Student: The target is a polyketide cyclase from Pseudomonadota: MLKTVNVSKTMPIPAETVWSAIAGIGGLERWFPVIAACRVQGDGVGALRVLTLAAGGEMTDRIELIDHDRRRFRYNRIESPFPVNRYLGTVDVAETVDGRTVVEWVVDIEAEAESRELLEFVRQAITDGVAGLERDLLDLAASISASEAL

The starting nanobody is: EVQLVESGGGLVQPGGSLRLSCAASGVTSSFSIMGWFRQAPGKGREFVATHLRLGSFSRTNYADSVKGRFTISRDNAGNSVYLQMNSLRAEDTAVYYCLFSYYRPDGGRLLYLYWGQGTQVTVSS

Predicted structure:
């Protein structure tokens, strides 16, 4: 049975900065606590993103869409140590009316075995990852400002 | 606080066998991973094997270098994990670390990683 997990977060970072980080495909190990390493084979749509989990094992994503006009990114998790038959992630980056940025991260998932714990795990992993993305980008901005003040 | 106690390391000749054990205490979870990583001198810690538990579902994963030689198992209570290592080779020489990781839905932190102190495995003639 297909289920949908949706995580949304508003952050005080320009939309183009957030989108550039997402559209760059890699770097997830800086955002997601569950990810220890990220390696990208190829570029753009069709690239494979291999994720090494902190607790062991690997996941493989195939990039399905990078739409710079809509700021929409889509990936298909084609290999996973978790009990999933289908896993399709869609990330949308949009500017709010007050100049902030909303990141909406949606996962459509079909589990091999129905489990509320698996869905909650996925939701929390993405929540932590989006928070990590925000922190990563805010830390970079702070570092640049400190360097310029010297 | 989770505590891990490993045992079963030692010195063995090439082609020999060892069985590692790890017992976890301090937490119970229906969504957890137990497993083994290893670290050879001068190298980083590398994945060996894991046992995922998710309710009644379970799945094992192995590094390619140990598939067919090593078998991970976990007791029914889910608090102890074992690594049967057969057909040992010199390149299996390392400190083996037990890993326990669990999901805690109310903690604001997805994944807690706990490591044992390590047990030495030496494969030498």
């Amino acid at each position: 049975m297909l289920k949908t997990v949706n995580v949304s977060k508003t952050m005080p970072i320009p939309a183009e900065t957030v989108w550039s980080a997402i559209a760059g495909i890699g770097g997830l190990e800086r955002w997601f606590p569950v990810i220890a390493a990220c390696r990208v084979q190829g570029d753009g749509v069709g690239a494979l993103r291999v994720l090494t989990l902190a607790a062991g094992g690997e996941m493989t994503d195939r990039i399905e869409l990078i739409d710079h006009d809509r700021r929409r990114f889509r990936y298909n998790r084609i290999e996973s140590p978790f009990p999933v038959n289908r896993y399709l992630g869609t990330v949308d980056v949009a500017e709010t009316v007050d100049g902030r940025t909303v990141v909406e991260w949606v996962v459509d998932i079909e589990a091999e075995a129905e489990s509320r714990e698996l869905l909650e795990f996925v939701r929390q992993a993405i929540t932590d990852g989006v928070a990590g993305l925000e922190r990563d980008l805010l830390d970079l901005a702070a570092s640049i400002s400190a360097s310029e003040a010297l | 606080e989770v505590q891990l106690v490993e045992s079963g390391g030692g010195l063995v000749q090439p082609g020999g066998s060892l069985r590692l054990s790890c017992a976890a205490s301090g937490v119970t979870s229906s969504f957890s991973i137990m497993g083994w990583f290893r670290q050879a001198p001068g190298k980083g810690r590398e994945f060996v094997a894991t046992h995922l538990r998710l309710g009644s579902f379970s799945r094992t994963n192995y590094a390619d270098s140990v598939k067919g030689r090593f078998t991970i198992s976990r007791d029914n209570a889910g608090n102890s994990v074992y690594l049967q290592m057969n057909s040992l080779r010199a390149e299996d020489t390392a400190v083996y670390y037990c890993l326990f990781s669990y999901y805690r839905p109310d903690g604001g932190r997805l994944l807690y990683l706990y490591w044992g102190q390590g047990t030495q495995v030496t494969v030498s003639s």

All structures and binding changes here are computed predictions, not laboratory measurements.

With residues numbered sequentially along each chain, does mutating the binder's arginine 59 to aspartate damage binding?

Tutor: It does; predicted binding suffers badly. Arg59, in CDR2, rests against the target's Pro81, hydrogen-bonds to the backbone of Pro81 and Phe82, and forms a salt bridge with Glu112. With aspartate, the binder cannot be placed reliably. A short, negative side chain probably loses those bonds and repels Glu112. The starting design stays.

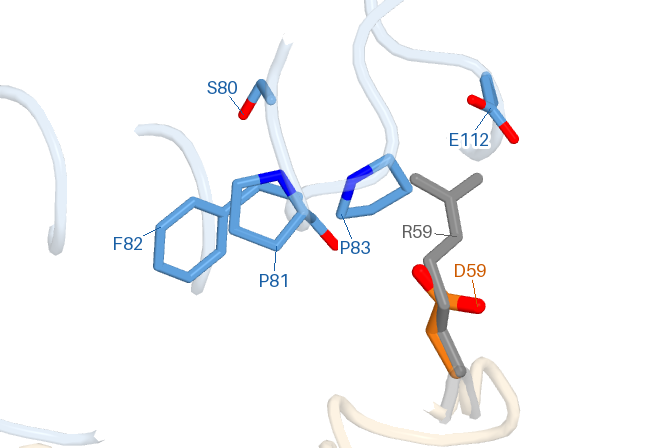
Arginine 59 to aspartate, laid onto the earlier pose, with the old side chain gray, the new one orange, and target residues including Pro81, Phe82 and Glu112 blue. Each close-up shows one of several predicted models, with close polar atoms joined by dashes; the text goes by what most predictions agree on, which may be fewer bonds.

Student: What verdict would you give arginine 109 to proline?

Tutor: Favourable; predicted binding goes up, making this the best design so far. Neither residue at this CDR3 position keeps a steady hold on the target, and the binder's nearby Leu111 loses contact with the target's Val34. The contacts don't explain the gain, though proline may stiffen the loop in a useful shape.

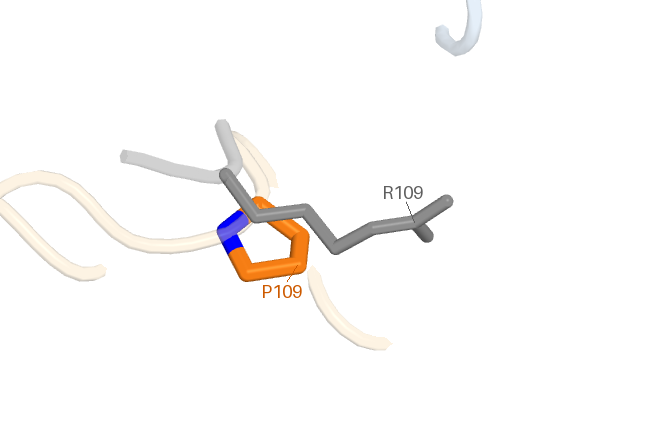
Arginine 109 to proline, with no target residue near enough to draw.

Student: My colleague thinks the variant with leucine 110 to methionine and leucine 111 to phenylalanine binds more poorly than the best design so far. Is that true?

Tutor: No, modelled binding is comparable, and the pair is not kept. In CDR3, Met110 retains leucine's contacts with the target's Val34, Phe121 and Gln124 but loses Ala125. Phe111 keeps the target's Phe121 and adds Val34. Both positions stay hydrophobic, and small gains and losses may cancel.

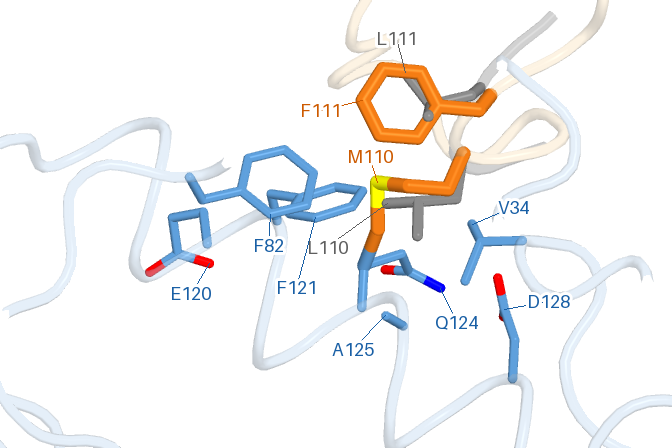
Leucine 110 to methionine and leucine 111 to phenylalanine, near the target's Val34, Phe121, Gln124 and Ala125.

Student: Is leucine 99 to valine, together with tyrosine 103 to isoleucine, favourable or unfavourable?

Tutor: Strongly unfavourable in the prediction, so both are dropped. In CDR3, Leu99 touches the target's Ala55, while Tyr103 lies against Glu117, Glu120 and Phe121 on a target helix. The variant has no dependable binding arrangement. The smaller, beta-branched replacements may not reach those surfaces, but neither can be blamed individually.

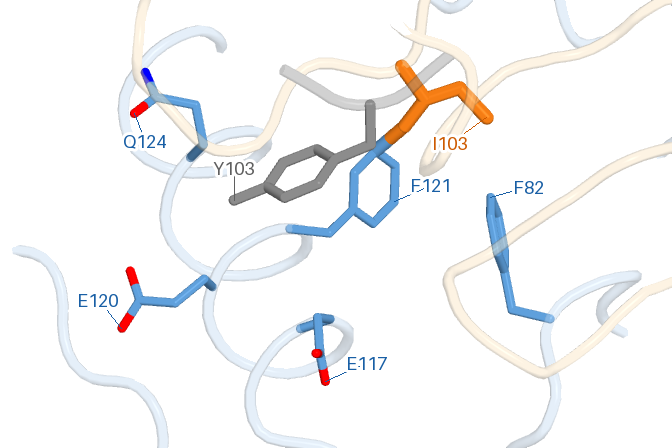
Tyrosine 103 to isoleucine, near the target's Glu117, Glu120 and Phe121.

Student: Assess whether phenylalanine 31 to tyrosine, with tyrosine 103 to phenylalanine, damages binding.

Tutor: It does; predicted binding falls steeply, and the variant is discarded. Phe31, in CDR1, nestles against the target's Phe82, Glu117 and Phe121, sharing the last two with the binder's Tyr103. After the mutations, no convincing complex emerges. A new hydroxyl at 31 could be costly to bury among aromatic rings, but this variant cannot separate that from removing the one at 103.

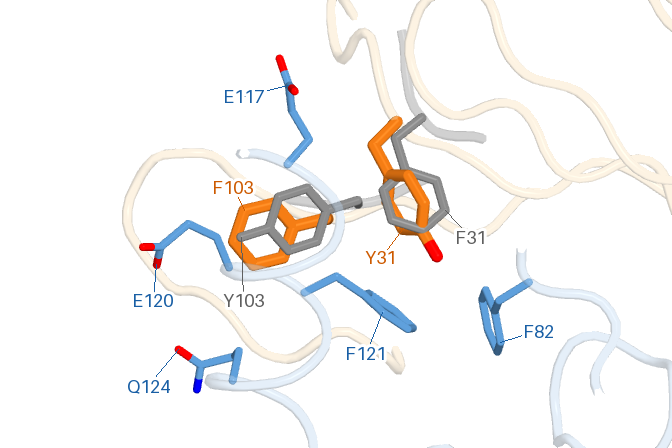
Phenylalanine 31 to tyrosine and tyrosine 103 to phenylalanine, near the target's Phe82, Glu117, Glu120 and Phe121.

Student: What is your verdict on leucine 54 to valine with tyrosine 103 to phenylalanine?

Tutor: Favourable; computed binding rises, and both join Pro109 in the best design so far. Val54, in CDR2, keeps the target's Pro83 but gives up Ser115 and Leu118. Phe103 holds the target's Glu120 and Phe121 and trades Glu117 for Gln124. Elsewhere, the binder's Phe31 gains Leu118, its Phe57 gains Glu112 and Ala113, and its Leu113 loses Ala54. Neither mutation earns sole credit here, though the result makes Tyr31 the likelier culprit in the previous variant.

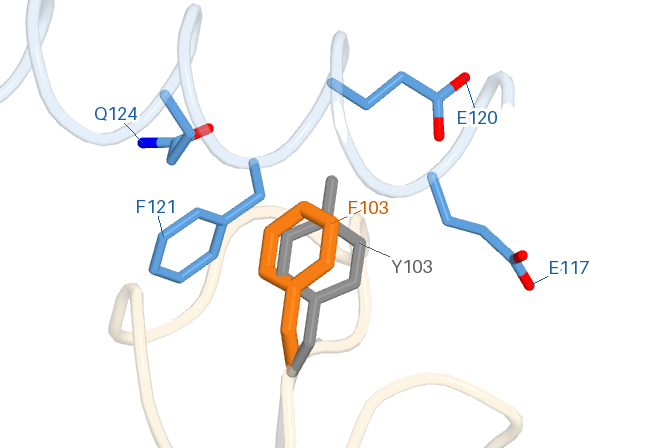
Tyrosine 103 to phenylalanine, beside the target's Glu117, Glu120, Phe121 and Gln124.

Student: Is my colleague right that threonine 50 to lysine weakens binding?

Tutor: Yes, that is the prediction, so threonine stays. Thr50, in CDR2, only grazes the target's Ala55 and Gly56, whereas lysine hydrogen-bonds to the Gly56 backbone. That bond may not repay the cost of confining a long, charged side chain and stripping away its water.

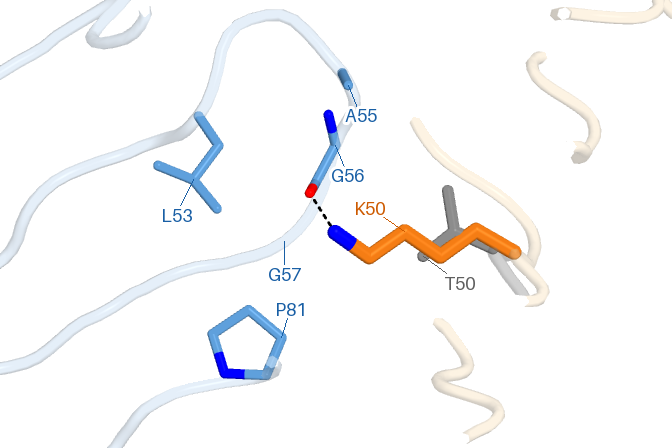
Threonine 50 to lysine, near the target's Ala55, Gly56 and Gly57.

Student: State whether leucine 111 to phenylalanine alone is favourable or unfavourable.

Tutor: Unfavourable; expected binding drops, and leucine remains. Leu111 leans on the target's Phe121, while phenylalanine contacts Val34 instead. The binder's Ile33 also picks up the target's Ala55. Losing Phe121 may be what matters, since the earlier variant containing Phe111 keeps that contact and comes out level.

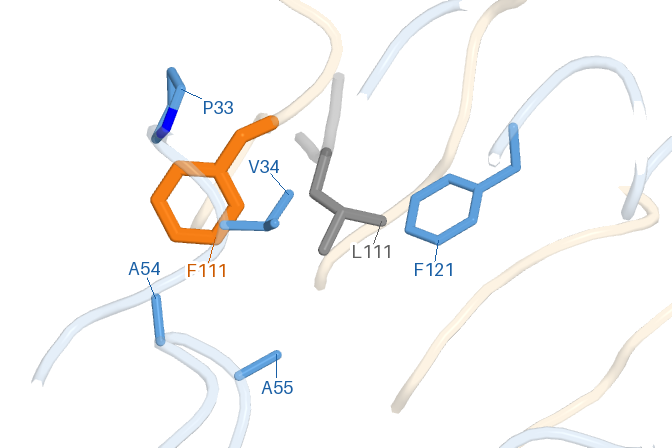
Leucine 111 to phenylalanine, near the target's Val34, Ala55 and Phe121.

Student: Does serine 30 to lysine damage binding?

Tutor: It does; modelled binding suffers, so serine is retained. Ser30, in CDR1, hydrogen-bonds to the target's Glu117, and lysine merely lies against that residue. Opposite charges do not guarantee a salt bridge, and the short hydroxyl side chain seems better positioned.

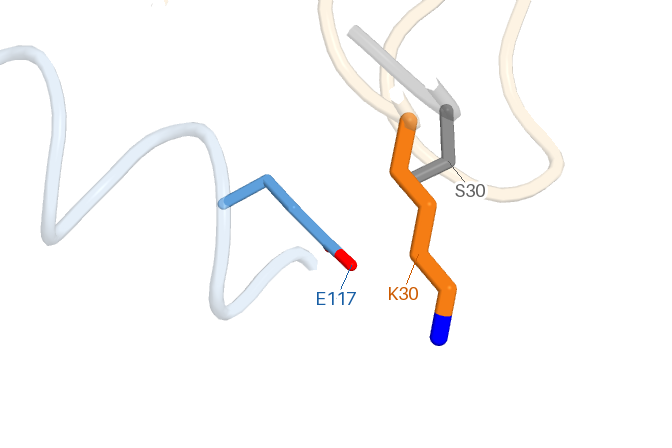
Serine 30 to lysine, beside the target's Glu117.

Student: How would you judge serine 30 to asparagine with arginine 59 to leucine?

Tutor: Very unfavourable; predicted binding plunges, and neither is kept. Beforehand, Ser30 bonds to the target's Glu117, while Arg59 touches its Pro81, bonds to the backbone of Ser80 and Phe82, and pairs with Glu112. Afterwards, the binder's placement is uncertain. Leucine cannot make arginine's polar interactions, which would fit the aspartate result, but Asn30 may contribute too.

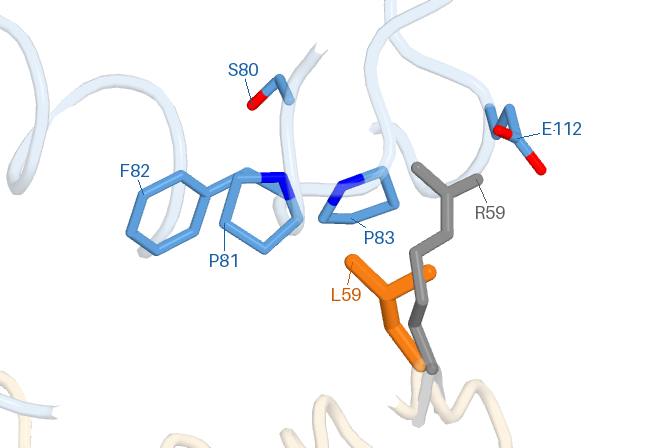
Arginine 59 to leucine, laid onto the earlier pose, near the target's Ser80, Pro81, Phe82 and Glu112.

Student: My colleague expects phenylalanine 103 to tyrosine to give poorer binding than the best design so far. Do you agree?

Tutor: Yes, predicted binding is weaker, so Phe103 stays. Tyrosine still meets the target's Glu120 and Phe121 but loses Gln124. This reversal isolates the hydroxyl: with Val54 present, the plain ring is preferred, perhaps because it settles more closely along the helix.

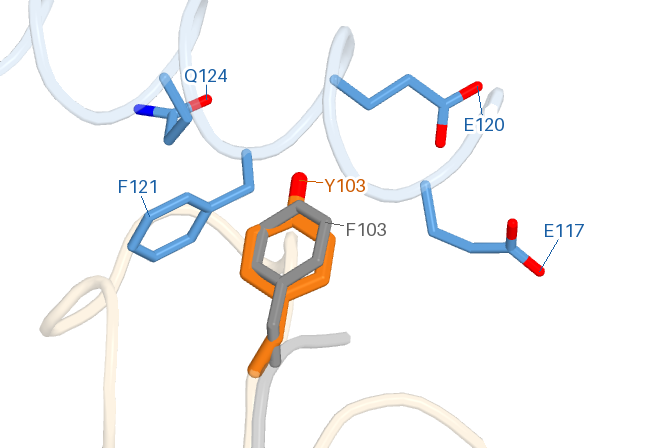
Phenylalanine 103 to tyrosine, beside the target's Glu120, Phe121 and Gln124.

Student: Is phenylalanine 103 to methionine favourable or unfavourable?

Tutor: Highly unfavourable for computed binding, and it is set aside. Methionine also keeps the target's Glu120 and Phe121 and loses Gln124, while the binder's Leu113 regains the target's Ala54. Those contacts don't explain why it fares worse than tyrosine. A flat, rigid ring may cover the helix better than a flexible chain.

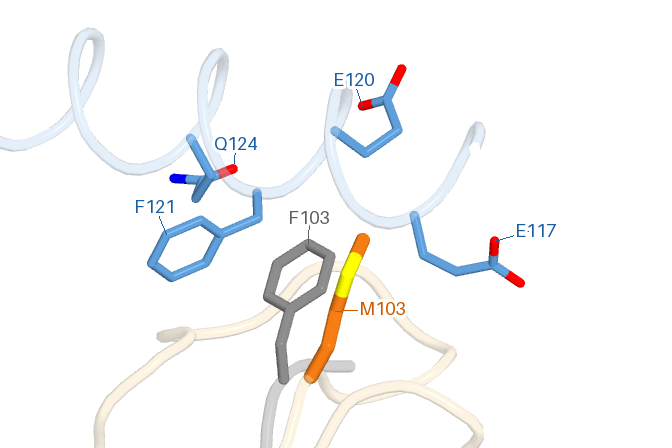
Phenylalanine 103 to methionine, beside the target's Glu120, Phe121 and Gln124.

Student: Assess whether leucine 110 to alanine damages binding.

Tutor: It doesn't; predicted binding improves, and this becomes the best design so far. Alanine gives up the target's Val34 but keeps Phe121, Gln124 and Ala125, and its backbone now hydrogen-bonds to Asp128. The binder's Gly108 backbone also bonds to Gln124, its Arg59 bonds to the Pro81 backbone, and its Leu113 reaches Ala54, although its Phe57 loses Glu112 and Ala113. Trimming the side chain plausibly lets the CDR3 backbone approach the helix.

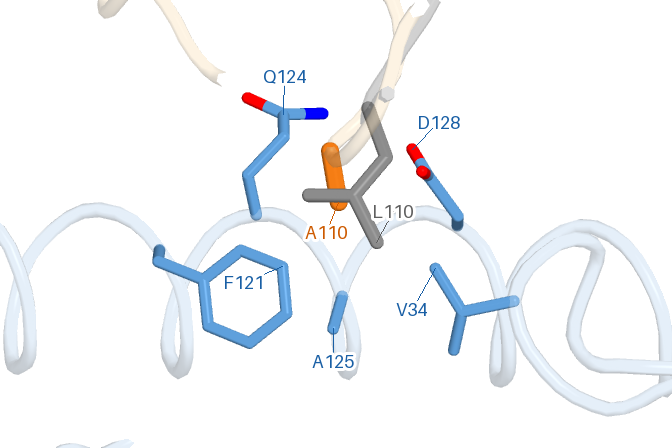
Leucine 110 to alanine, near the target's Val34, Phe121, Gln124, Ala125 and Asp128.

Student: What verdict would you give valine 54 to asparagine?

Tutor: Unfavourable; modelled binding goes down sharply, so valine stays. Val54 only brushes the target's Pro83, and asparagine makes no lasting contact. The binder shifts on the target, and its Leu113 loses the target's Ala55. So light a contact hardly explains the loss; a polar residue may unsettle CDR2 or its hydrophobic surroundings.

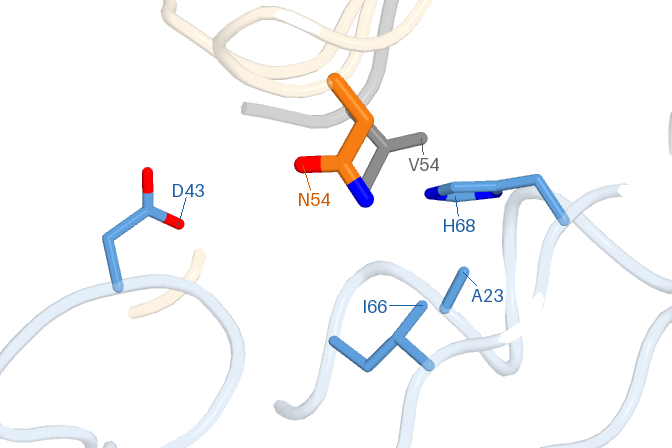
Valine 54 to asparagine, with the old binder laid onto the new pose, near the target's Ala23, Asp43, Ile66 and His68.

Student: Is it true, as my colleague thinks, that the serine 56 to lysine variant binds more poorly?

Tutor: No, predicted binding is comparable, and the mutation is not adopted. Neither residue at this CDR2 position engages the target consistently, which probably explains why the added length and charge matter little.

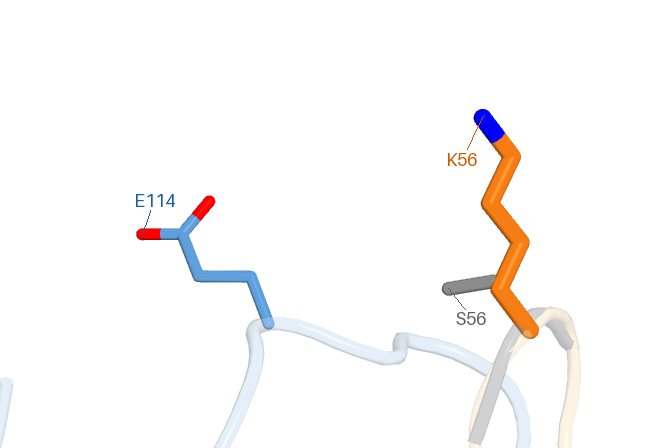
Serine 56 to lysine, near the target's Glu114.

Student: State whether leucine 111 to tryptophan is favourable or unfavourable.

Tutor: Unfavourable by a wide margin in the prediction, so leucine stays. Tryptophan keeps leucine's contacts with the target's Val34 and Phe121 and adds Phe82, so lost contacts are not the explanation. Its bulk may strain the surrounding fit, consistent with phenylalanine also bringing no gain here.

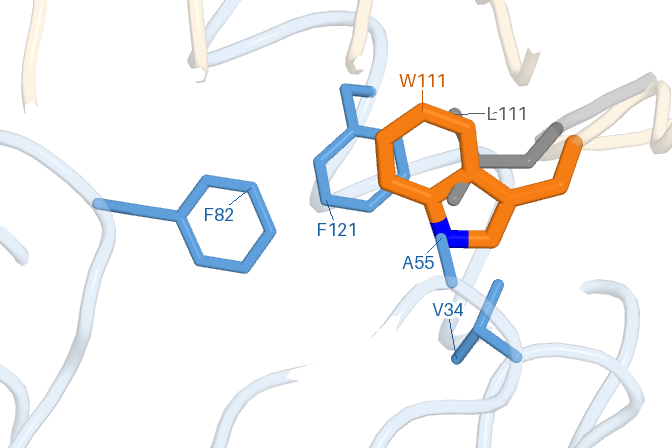
Leucine 111 to tryptophan, near the target's Val34, Ala55, Phe82 and Phe121.

Student: Which design is best overall?

Tutor: The one carrying leucine 54 to valine, tyrosine 103 to phenylalanine, arginine 109 to proline and leucine 110 to alanine. It is predicted to bind far better than the starting nanobody, with a confidently modelled interface. Its sequence is: EVQLVESGGGLVQPGGSLRLSCAASGVTSSFSIMGWFRQAPGKGREFVATHLRVGSFSRTNYADSVKGRFTISRDNAGNSVYLQMNSLRAEDTAVYYCLFSYFRPDGGPALYLYWGQGTQVTVSS

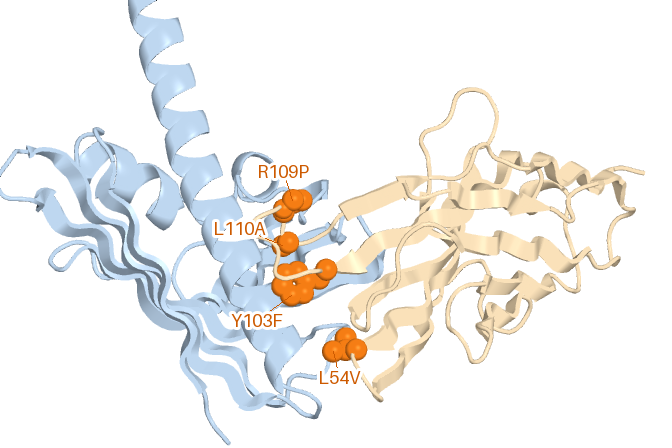
The whole final complex, with the target pale blue, the binder pale orange and the side chains that differ from the start as orange spheres.

Student: What does this target want from a binder?

Tutor: The predictions favour hydrophobic side chains around the target's Phe82 and the helix bearing Phe121, supplied chiefly by the binder's Phe31, Phe103 and Leu111. They favour proline at binder position 109 and a small residue at 110, where alanine comes with backbone hydrogen bonds to the target's Gln124 and Asp128. For polar side chains, they favour the binder's Arg59, which links the target's Ser80 and Pro81 backbone with Glu112, and serine over lysine at 30.

The binder's Phe37, Phe47, Leu99 and Leu113 cover the target's Ala54 to Gly56, while its Leu52 and Phe57 meet Phe82 and Pro83. None of these binder residues is mutated alone, so their preferences remain open.

The predictions argue against replacing the binder's Arg59, losing the ring or adding a hydroxyl at 103, enlarging 111, or placing lysine at 50 or asparagine at 54. Tyrosine at 31 is also suspect. Throughout, a suitable shape appears to matter more than extra contacts.